Antibody Fv edits against a GIY-YIG domain-containing protein

The target was a GIY-YIG domain-containing protein from the FCB group: MPFWVYILKSRTEDRYYIGSTQNLKKRLEEHNSKKKRWTSRFQPWEIMYSEAFSNRGEAVKRERMLKSKEGIKEKLQIIEKSNQVEHP

The starting Fv, numbered sequentially along each chain, was: VH: EVQLVESGGGLVQPGGSLRLSCAASGFTIGSYYMSWVRQAPGKGPEWVANIWAGSGSTHYVDSVKGRFTISRDNAKNSLYLQMNSLRAEDTAVYYCARGMIGPHALEYWGQGTLVTVSS VL: DIQMTQSPSSLSASVGDRVTVTCRASEFVANLLNWYQQKPGKAPKVLIYAARNLQSGVPSRFSGSGSGTDFTLTISSLQPEDFATYYCQQSFDGTSTFGQGTKLEIK

The predicted pose of the binder on its target:
């Protein structure tokens, strides 16, 4: 079973969420559930990016890098390329 | 310009081996989801194997597990498929394909290389 | 393994017709369903990625919809160059399985 790093895109606003999980279906369902959390303000969420890893440590490290100051340029490049749309 | 050029196909007897190569240009192969997809005559495409970007994790369709190995060589910017214990049902055109970042839809394909497994 | 079932297997239509093709996944694939067109002697070409997003250079008469397990490709007004075979493909679980195809022929 792979470990996943993922980026979600809100269908209602220009909002993105980065996480990691062993179960993409379950995690997506949690973000789109009625349970109140920060991400429920921007439902529904869709998967815009995913990356498979063979171990949890590497997935968590990748997630942390994409959330970090050092990783912001790469995160933005992934978002741009995943949309294949020119950002105004 | 993105290009993918497959090579290494040919006629081989059942039980034999072949190594397919895919030379990539216009991008760094290690930065993309890469896949081998085959298409038997008169049939639709069948995904065979993939290798994920950075992580290098690999996955295979059940029918080739233990017989085929996907790999890449970042220095040569090339993707490979080692095919062992070939069977008649492995006969197909084999494509190398690059997935788009994000959904990993296969946006660039080579022209394919024919593998024929026959007595 | 996730299986992708397309309907219909083949379809005859005239230039100008509105055509729909469906794809059903055996398991949840979220929005990670892609549509391809293939003409004889050519590799498949992506039309729609992630259920509804039009690939660059693909005419706007092509559209996609659906989520979860049920997906539709629509061609709003068929053109002569649209007669081809169409495939769906899930990219959700890392196995990239394709449907069996829908052949679109001229009536």

All structures and effects described here were computed, and none was measured in an experiment.

The first mutant, VH M100Y with VL R52Q, was predicted to weaken binding greatly, so the start remained the working design. VH Met100 had made no consistent contact, while VL Arg52 had formed a salt bridge with target Glu46, despite lying near target Arg11. Losing that charge pair may have mattered, but the mutant could not be placed reliably on the target.

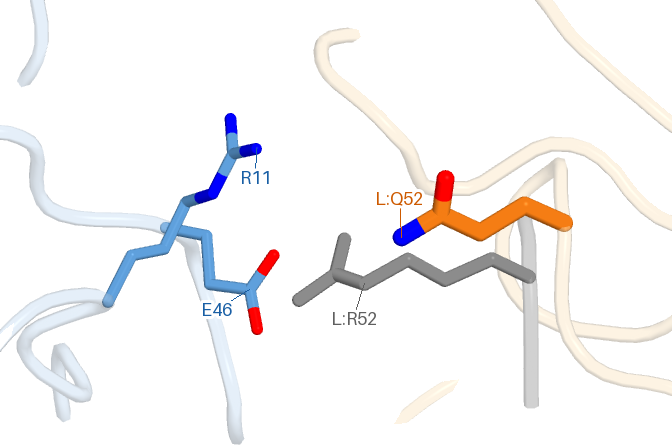
VL R52Q beside target Arg11 and Glu46, with the old side chain gray, the new one orange and target residues blue. Dashes in these pictures mark polar contacts in a single prediction; some don't hold up in repeat predictions, and the text doesn't count them.

VH H104S with VL F28Y was expected to hurt badly. VH His104 had hydrogen-bonded to the backbone of target Ser50, and VL Phe28 had rested against the target's helical Lys25 and Leu28. No dependable structure emerged to show which change mattered.

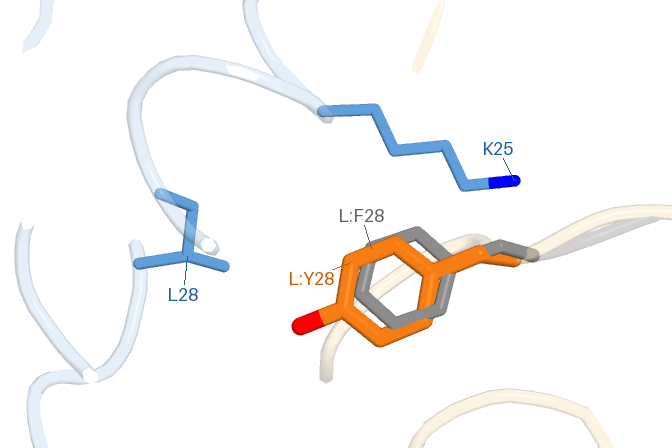
VL F28Y with target Lys25 and Leu28.

Pairing VH W52Q with VL N31K was predicted to weaken binding sharply and left the binding mode uncertain. VH Trp52 had covered target Trp4, Glu51 and Ala52, a strand surface that glutamine would probably cover less well. VL Asn31 had touched target Glu46 and hydrogen-bonded to the Ile47 backbone, so either edit could have been responsible.

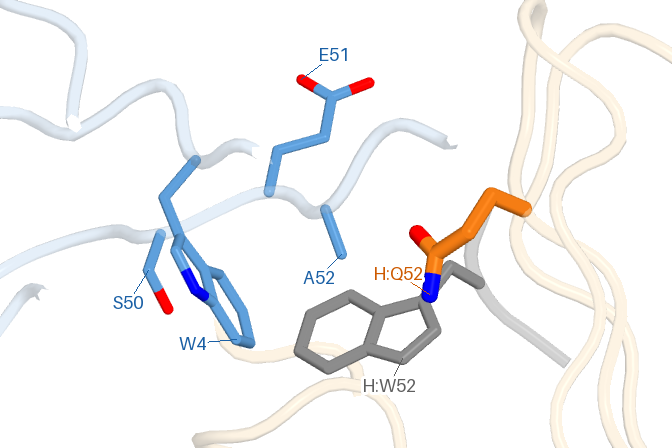
VH W52Q with target Trp4, Ser50, Glu51 and Ala52.

VL A30V with VL F92L was expected to hurt. VL Val30 sat more snugly against target Leu28 and Ile47 than alanine had, but VL Leu92, while still touching target Leu24 and Lys25, lost Ile47. Nearby, VL Phe28 left target Lys25 and Leu28 for Glu29. A new salt bridge from VL Glu27 to target Lys25 apparently did not repay the disturbed aromatic packing.

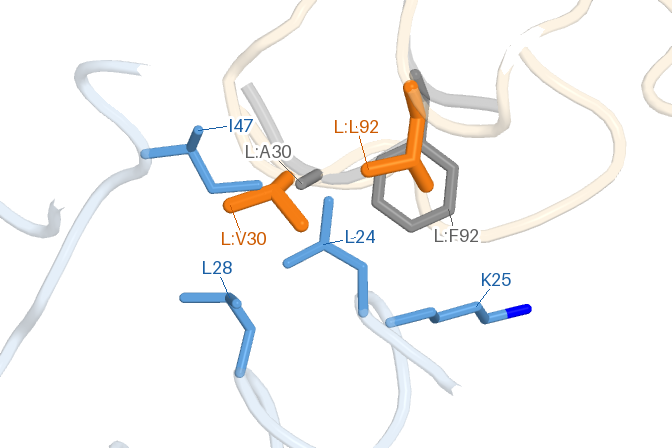
VL F92L and A30V with target Leu24, Lys25, Leu28 and Ile47.

For VL N31R with VL Y49F, much weaker binding was predicted, without a trustworthy complex. The framework residue VL Tyr49 had only grazed target Asn83. Arginine may have been too long to reproduce the bond from VL Asn31 to the target Ile47 backbone, though that edit was not tested alone.

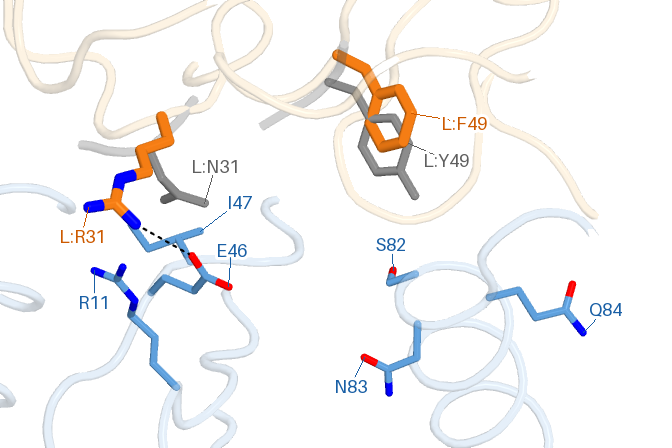
VL N31R and Y49F with target Glu46, Ile47, Asn83 and nearby residues.

On its own, VL L32Y was expected to hurt severely. Leucine had made a hydrophobic contact with target Ile47. Tyrosine's polar hydroxyl may have suited that spot poorly, but the model was too uncertain to show it.

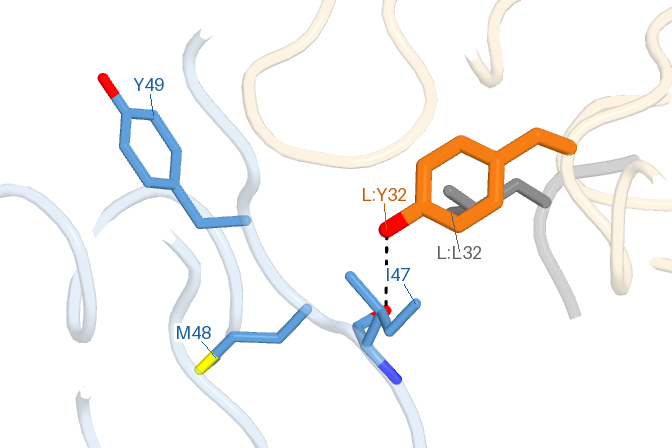
VL L32Y with target Ile47, Met48 and Tyr49.

The mutant carrying VH W52L and VL R52N was predicted to weaken binding greatly. It removed both the broad ring against target Trp4, Glu51 and Ala52 and the charge paired with target Glu46. Either loss could explain why it found no settled position.

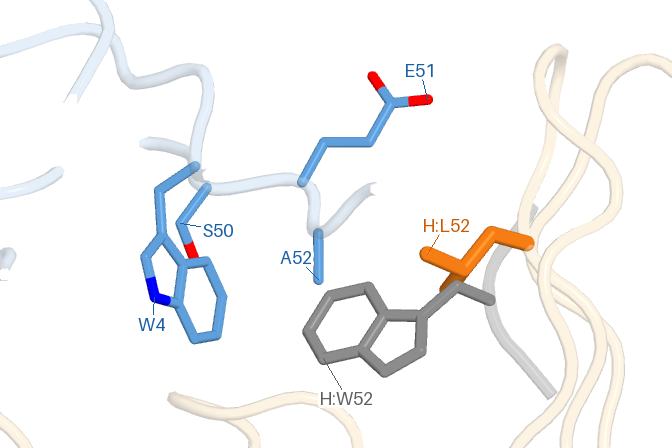
VH W52L with target Trp4, Ser50, Glu51 and Ala52.

VH I101P, in CDR-H3, was expected to hurt. Isoleucine had reached target Tyr49, Ile78 and Lys81, whereas proline kept only Lys81. VH Trp52 gained contact with target Ser50, but VH Ser55 and Ser57 lost their hydrogen bonds to the target backbone. Proline was probably too compact and rigid to span the strand and helix here.

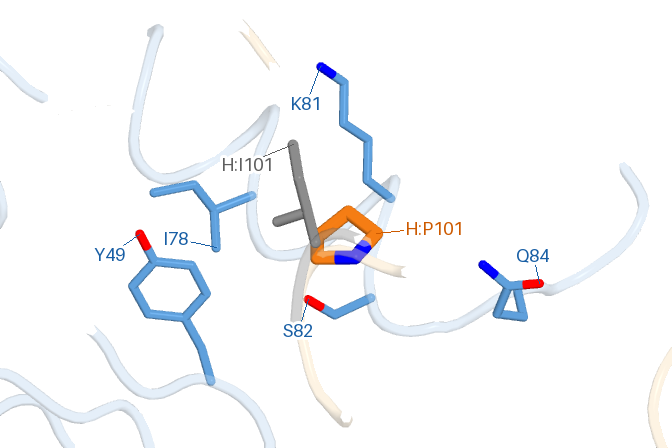
VH I101P with target Tyr49, Ile78, Lys81, Ser82 and Gln84.

Combining VH W52R with VH I101P was predicted to weaken binding drastically, and no reliable arrangement was found. Since proline alone had cost less, swapping the tryptophan ring for a flexible, charged side chain probably added to the damage.

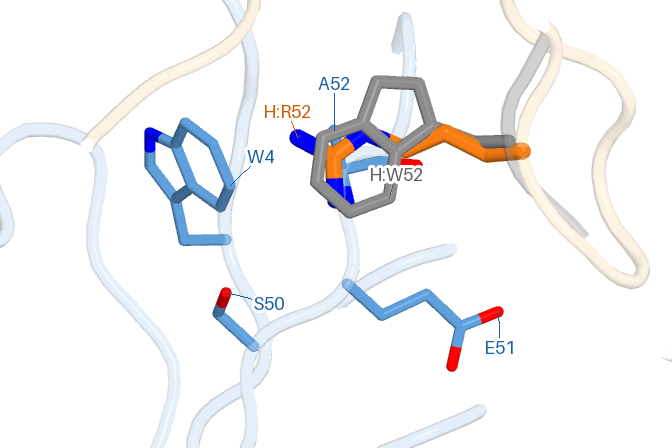
VH W52R, laid onto the earlier design's pose, with target Trp4, Ser50, Glu51 and Ala52.

VH P103V was predicted to strengthen binding, and this mutant replaced the start as the working design. Valine pressed against target Met48, which proline had only brushed. VH Gly102 also gained a backbone-to-backbone hydrogen bond with target Ser50, although VH Ile101 lost target Tyr49. Removing proline's constraint may have let the loop settle along the strand.

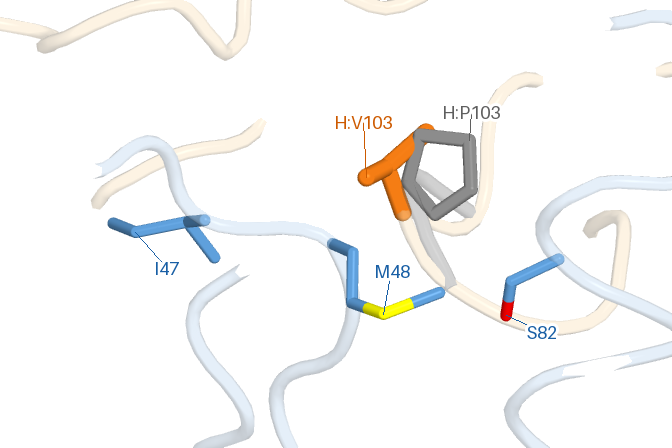
VH P103V with target Ile47, Met48 and Ser82.

On that background, VH S55I was expected to hurt. Serine had hydrogen-bonded to the backbone of target Ala52 and touched Phe53. Isoleucine lay against target Glu58 instead, suggesting that a small hydrogen-bonding side chain served better here than hydrophobic bulk.

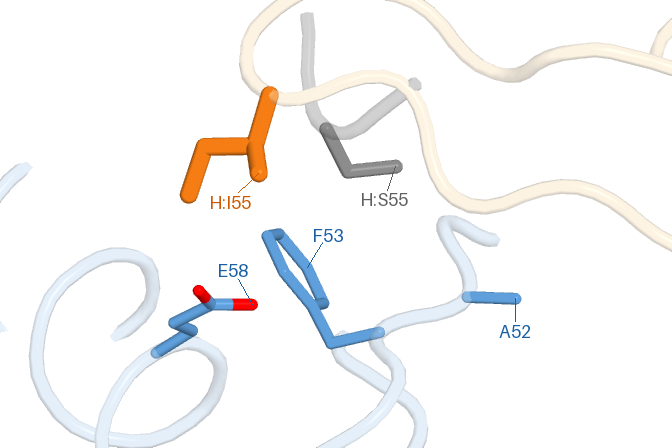
VH S55I with target Ala52, Phe53 and Glu58.

Together, VL L32F and VL G94V were predicted to strengthen binding greatly, and both were carried forward. VL Phe32 kept target Ile47 and added Ser50, while VL Val94 met target Pro2 and Trp4, where glycine had scarcely reached Trp4. VH Ile101 regained target Tyr49, though VH Val103 eased off target Met48 and VL Phe92 off target Ile47. Added nonpolar coverage probably helped, but neither edit could be credited alone. The contrast with VL L32Y hinted that the hydroxyl had been the problem, although the backgrounds differed.

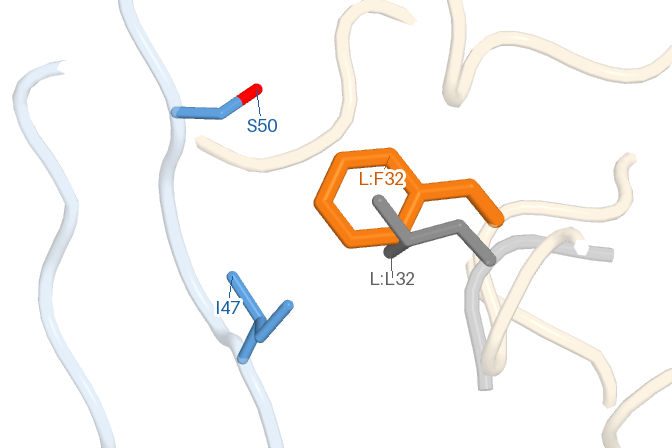
VL L32F with target Ile47 and Ser50.

Weaker binding was predicted for VH I101N with VL N53K. VH Asn101 only skimmed target Tyr49, Ile78 and Lys81, where isoleucine had fitted closely. VL Lys53 bonded to the target Ser82 backbone from a previously idle position, VL Tyr49 bonded to target Gln84, and VL Leu54 met target His87. The lost hydrophobic packing seemingly outweighed these gains.

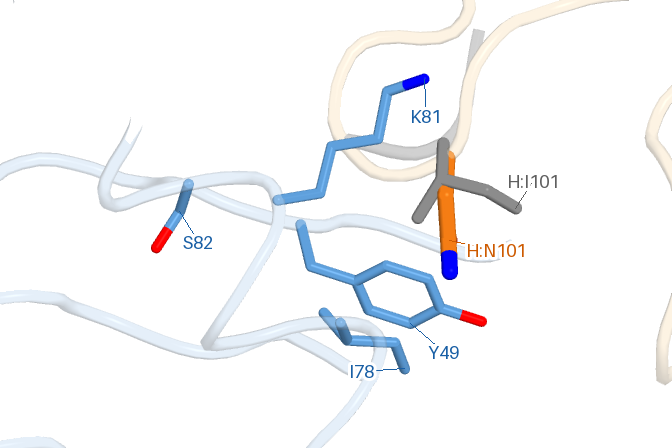
VH I101N with target Tyr49, Ile78, Lys81 and Ser82.

VH S55G with VH G102K was expected to hurt badly. VH Gly55 lacked serine's bond to target Ala52, and VH Lys102 leaned on target Ser82 instead of bonding to Ser50. Two backbone links vanished together, so their costs could not be separated from that of lysine's bulk and charge.

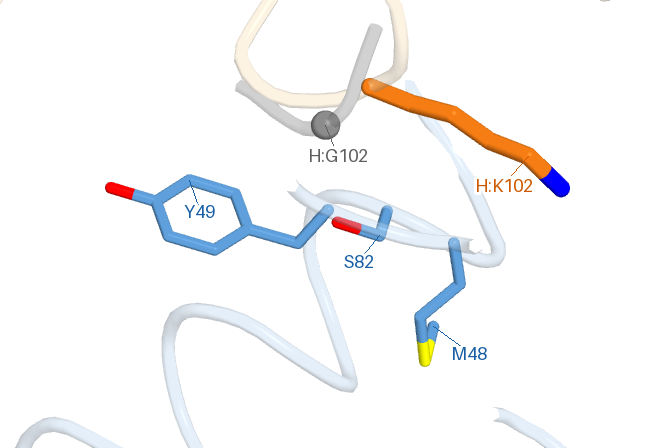
VH G102K with target Met48, Tyr49 and Ser82.

A large weakening was predicted for VH Y32D with VH V103W. VH Asp32 gave up tyrosine's faint contact with target Lys81. VH Trp103 covered target Ile47 and Met48 more fully than valine, and VH Ser55 and Ser57 gained hydrogen bonds, but target Ser50 lost both VH Gly102 and VL Phe32. The large ring may have crowded its neighbours, though the aspartate could also have contributed.

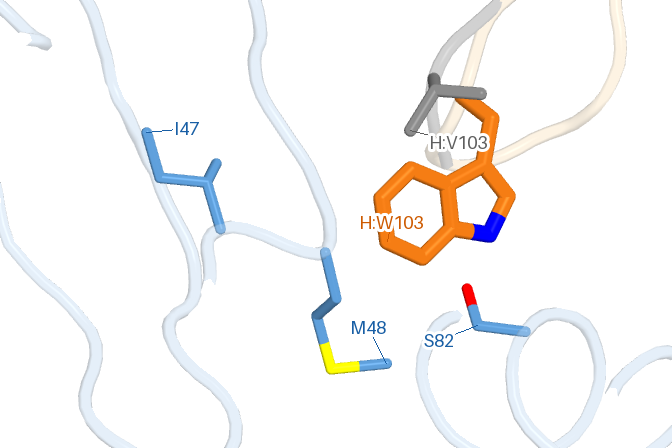
VH V103W with target Ile47, Met48 and Ser82.

VH A53P with VH G54N was expected to help, and both edits were kept. VH Asn54 hydrogen-bonded to target Glu51, where glycine had made no lasting contact. VH Pro53, like alanine, only brushed target Glu51, and now Tyr49 too. The new bond, a stiffer CDR-H2 or both may have offset the loss of the bond between VH Gly102 and target Ser50.

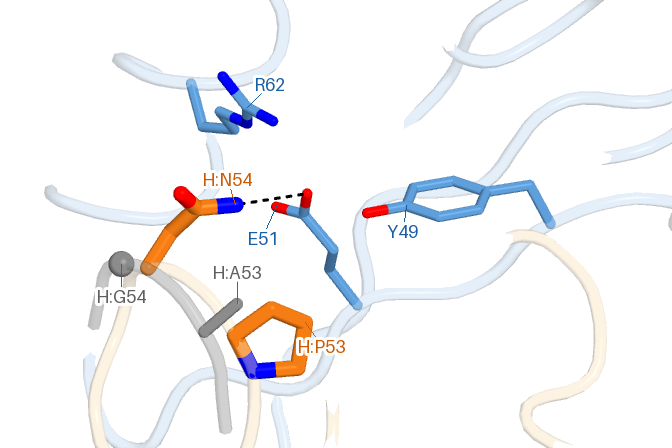
VH G54N and A53P with target Tyr49, Glu51 and Arg62.

That mutant was the best overall and was predicted to bind far more strongly than the start, with a confidently modelled interface. It carried VH A53P, G54N and P103V, plus VL L32F and G94V: VH: EVQLVESGGGLVQPGGSLRLSCAASGFTIGSYYMSWVRQAPGKGPEWVANIWPNSGSTHYVDSVKGRFTISRDNAKNSLYLQMNSLRAEDTAVYYCARGMIGVHALEYWGQGTLVTVSS VL: DIQMTQSPSSLSASVGDRVTVTCRASEFVANFLNWYQQKPGKAPKVLIYAARNLQSGVPSRFSGSGSGTDFTLTISSLQPEDFATYYCQQSFDVTSTFGQGTKLEIK

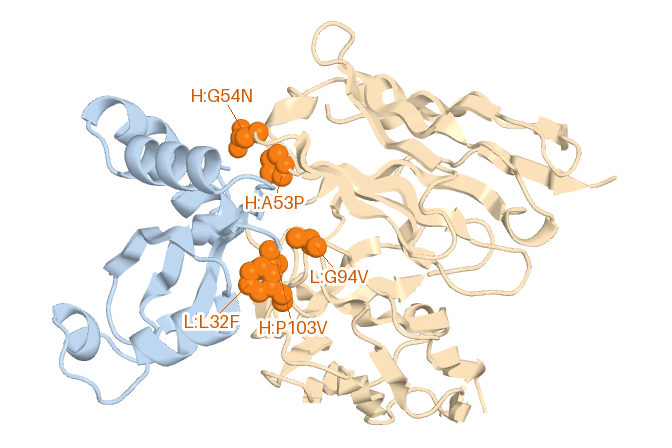
The final complex, with the target pale blue, the binder pale orange and side chains that differ from the start as orange spheres.

Overall, the predictions favored nonpolar coverage of the target's strands and neighbouring helices. That meant aromatic rings at VH Trp52 (against target Trp4, Glu51 and Ala52), VL Phe32 (target Ile47 and Ser50), and VL Phe28 and Phe92 (target Leu24, Lys25 and Leu28). It also meant branched aliphatic side chains at VH Ile101 (target Tyr49, Ile78 and Lys81), VL Val94 (target Pro2 and Trp4) and VH Val103 (near target Met48).

The favored polar partners were VH Ser55 and His104 for the target backbone at Ala52 and Ser50, VH Asn54 for target Glu51, and VL Arg52 for target Glu46. Many of these preferences rested on paired edits. The clearest things to avoid, each tested alone, were tyrosine at VL 32, proline at VH 101 and isoleucine at VH 55. Every mutant that replaced VH Trp52, VL Asn31 or VL Arg52 was also predicted to bind much more weakly.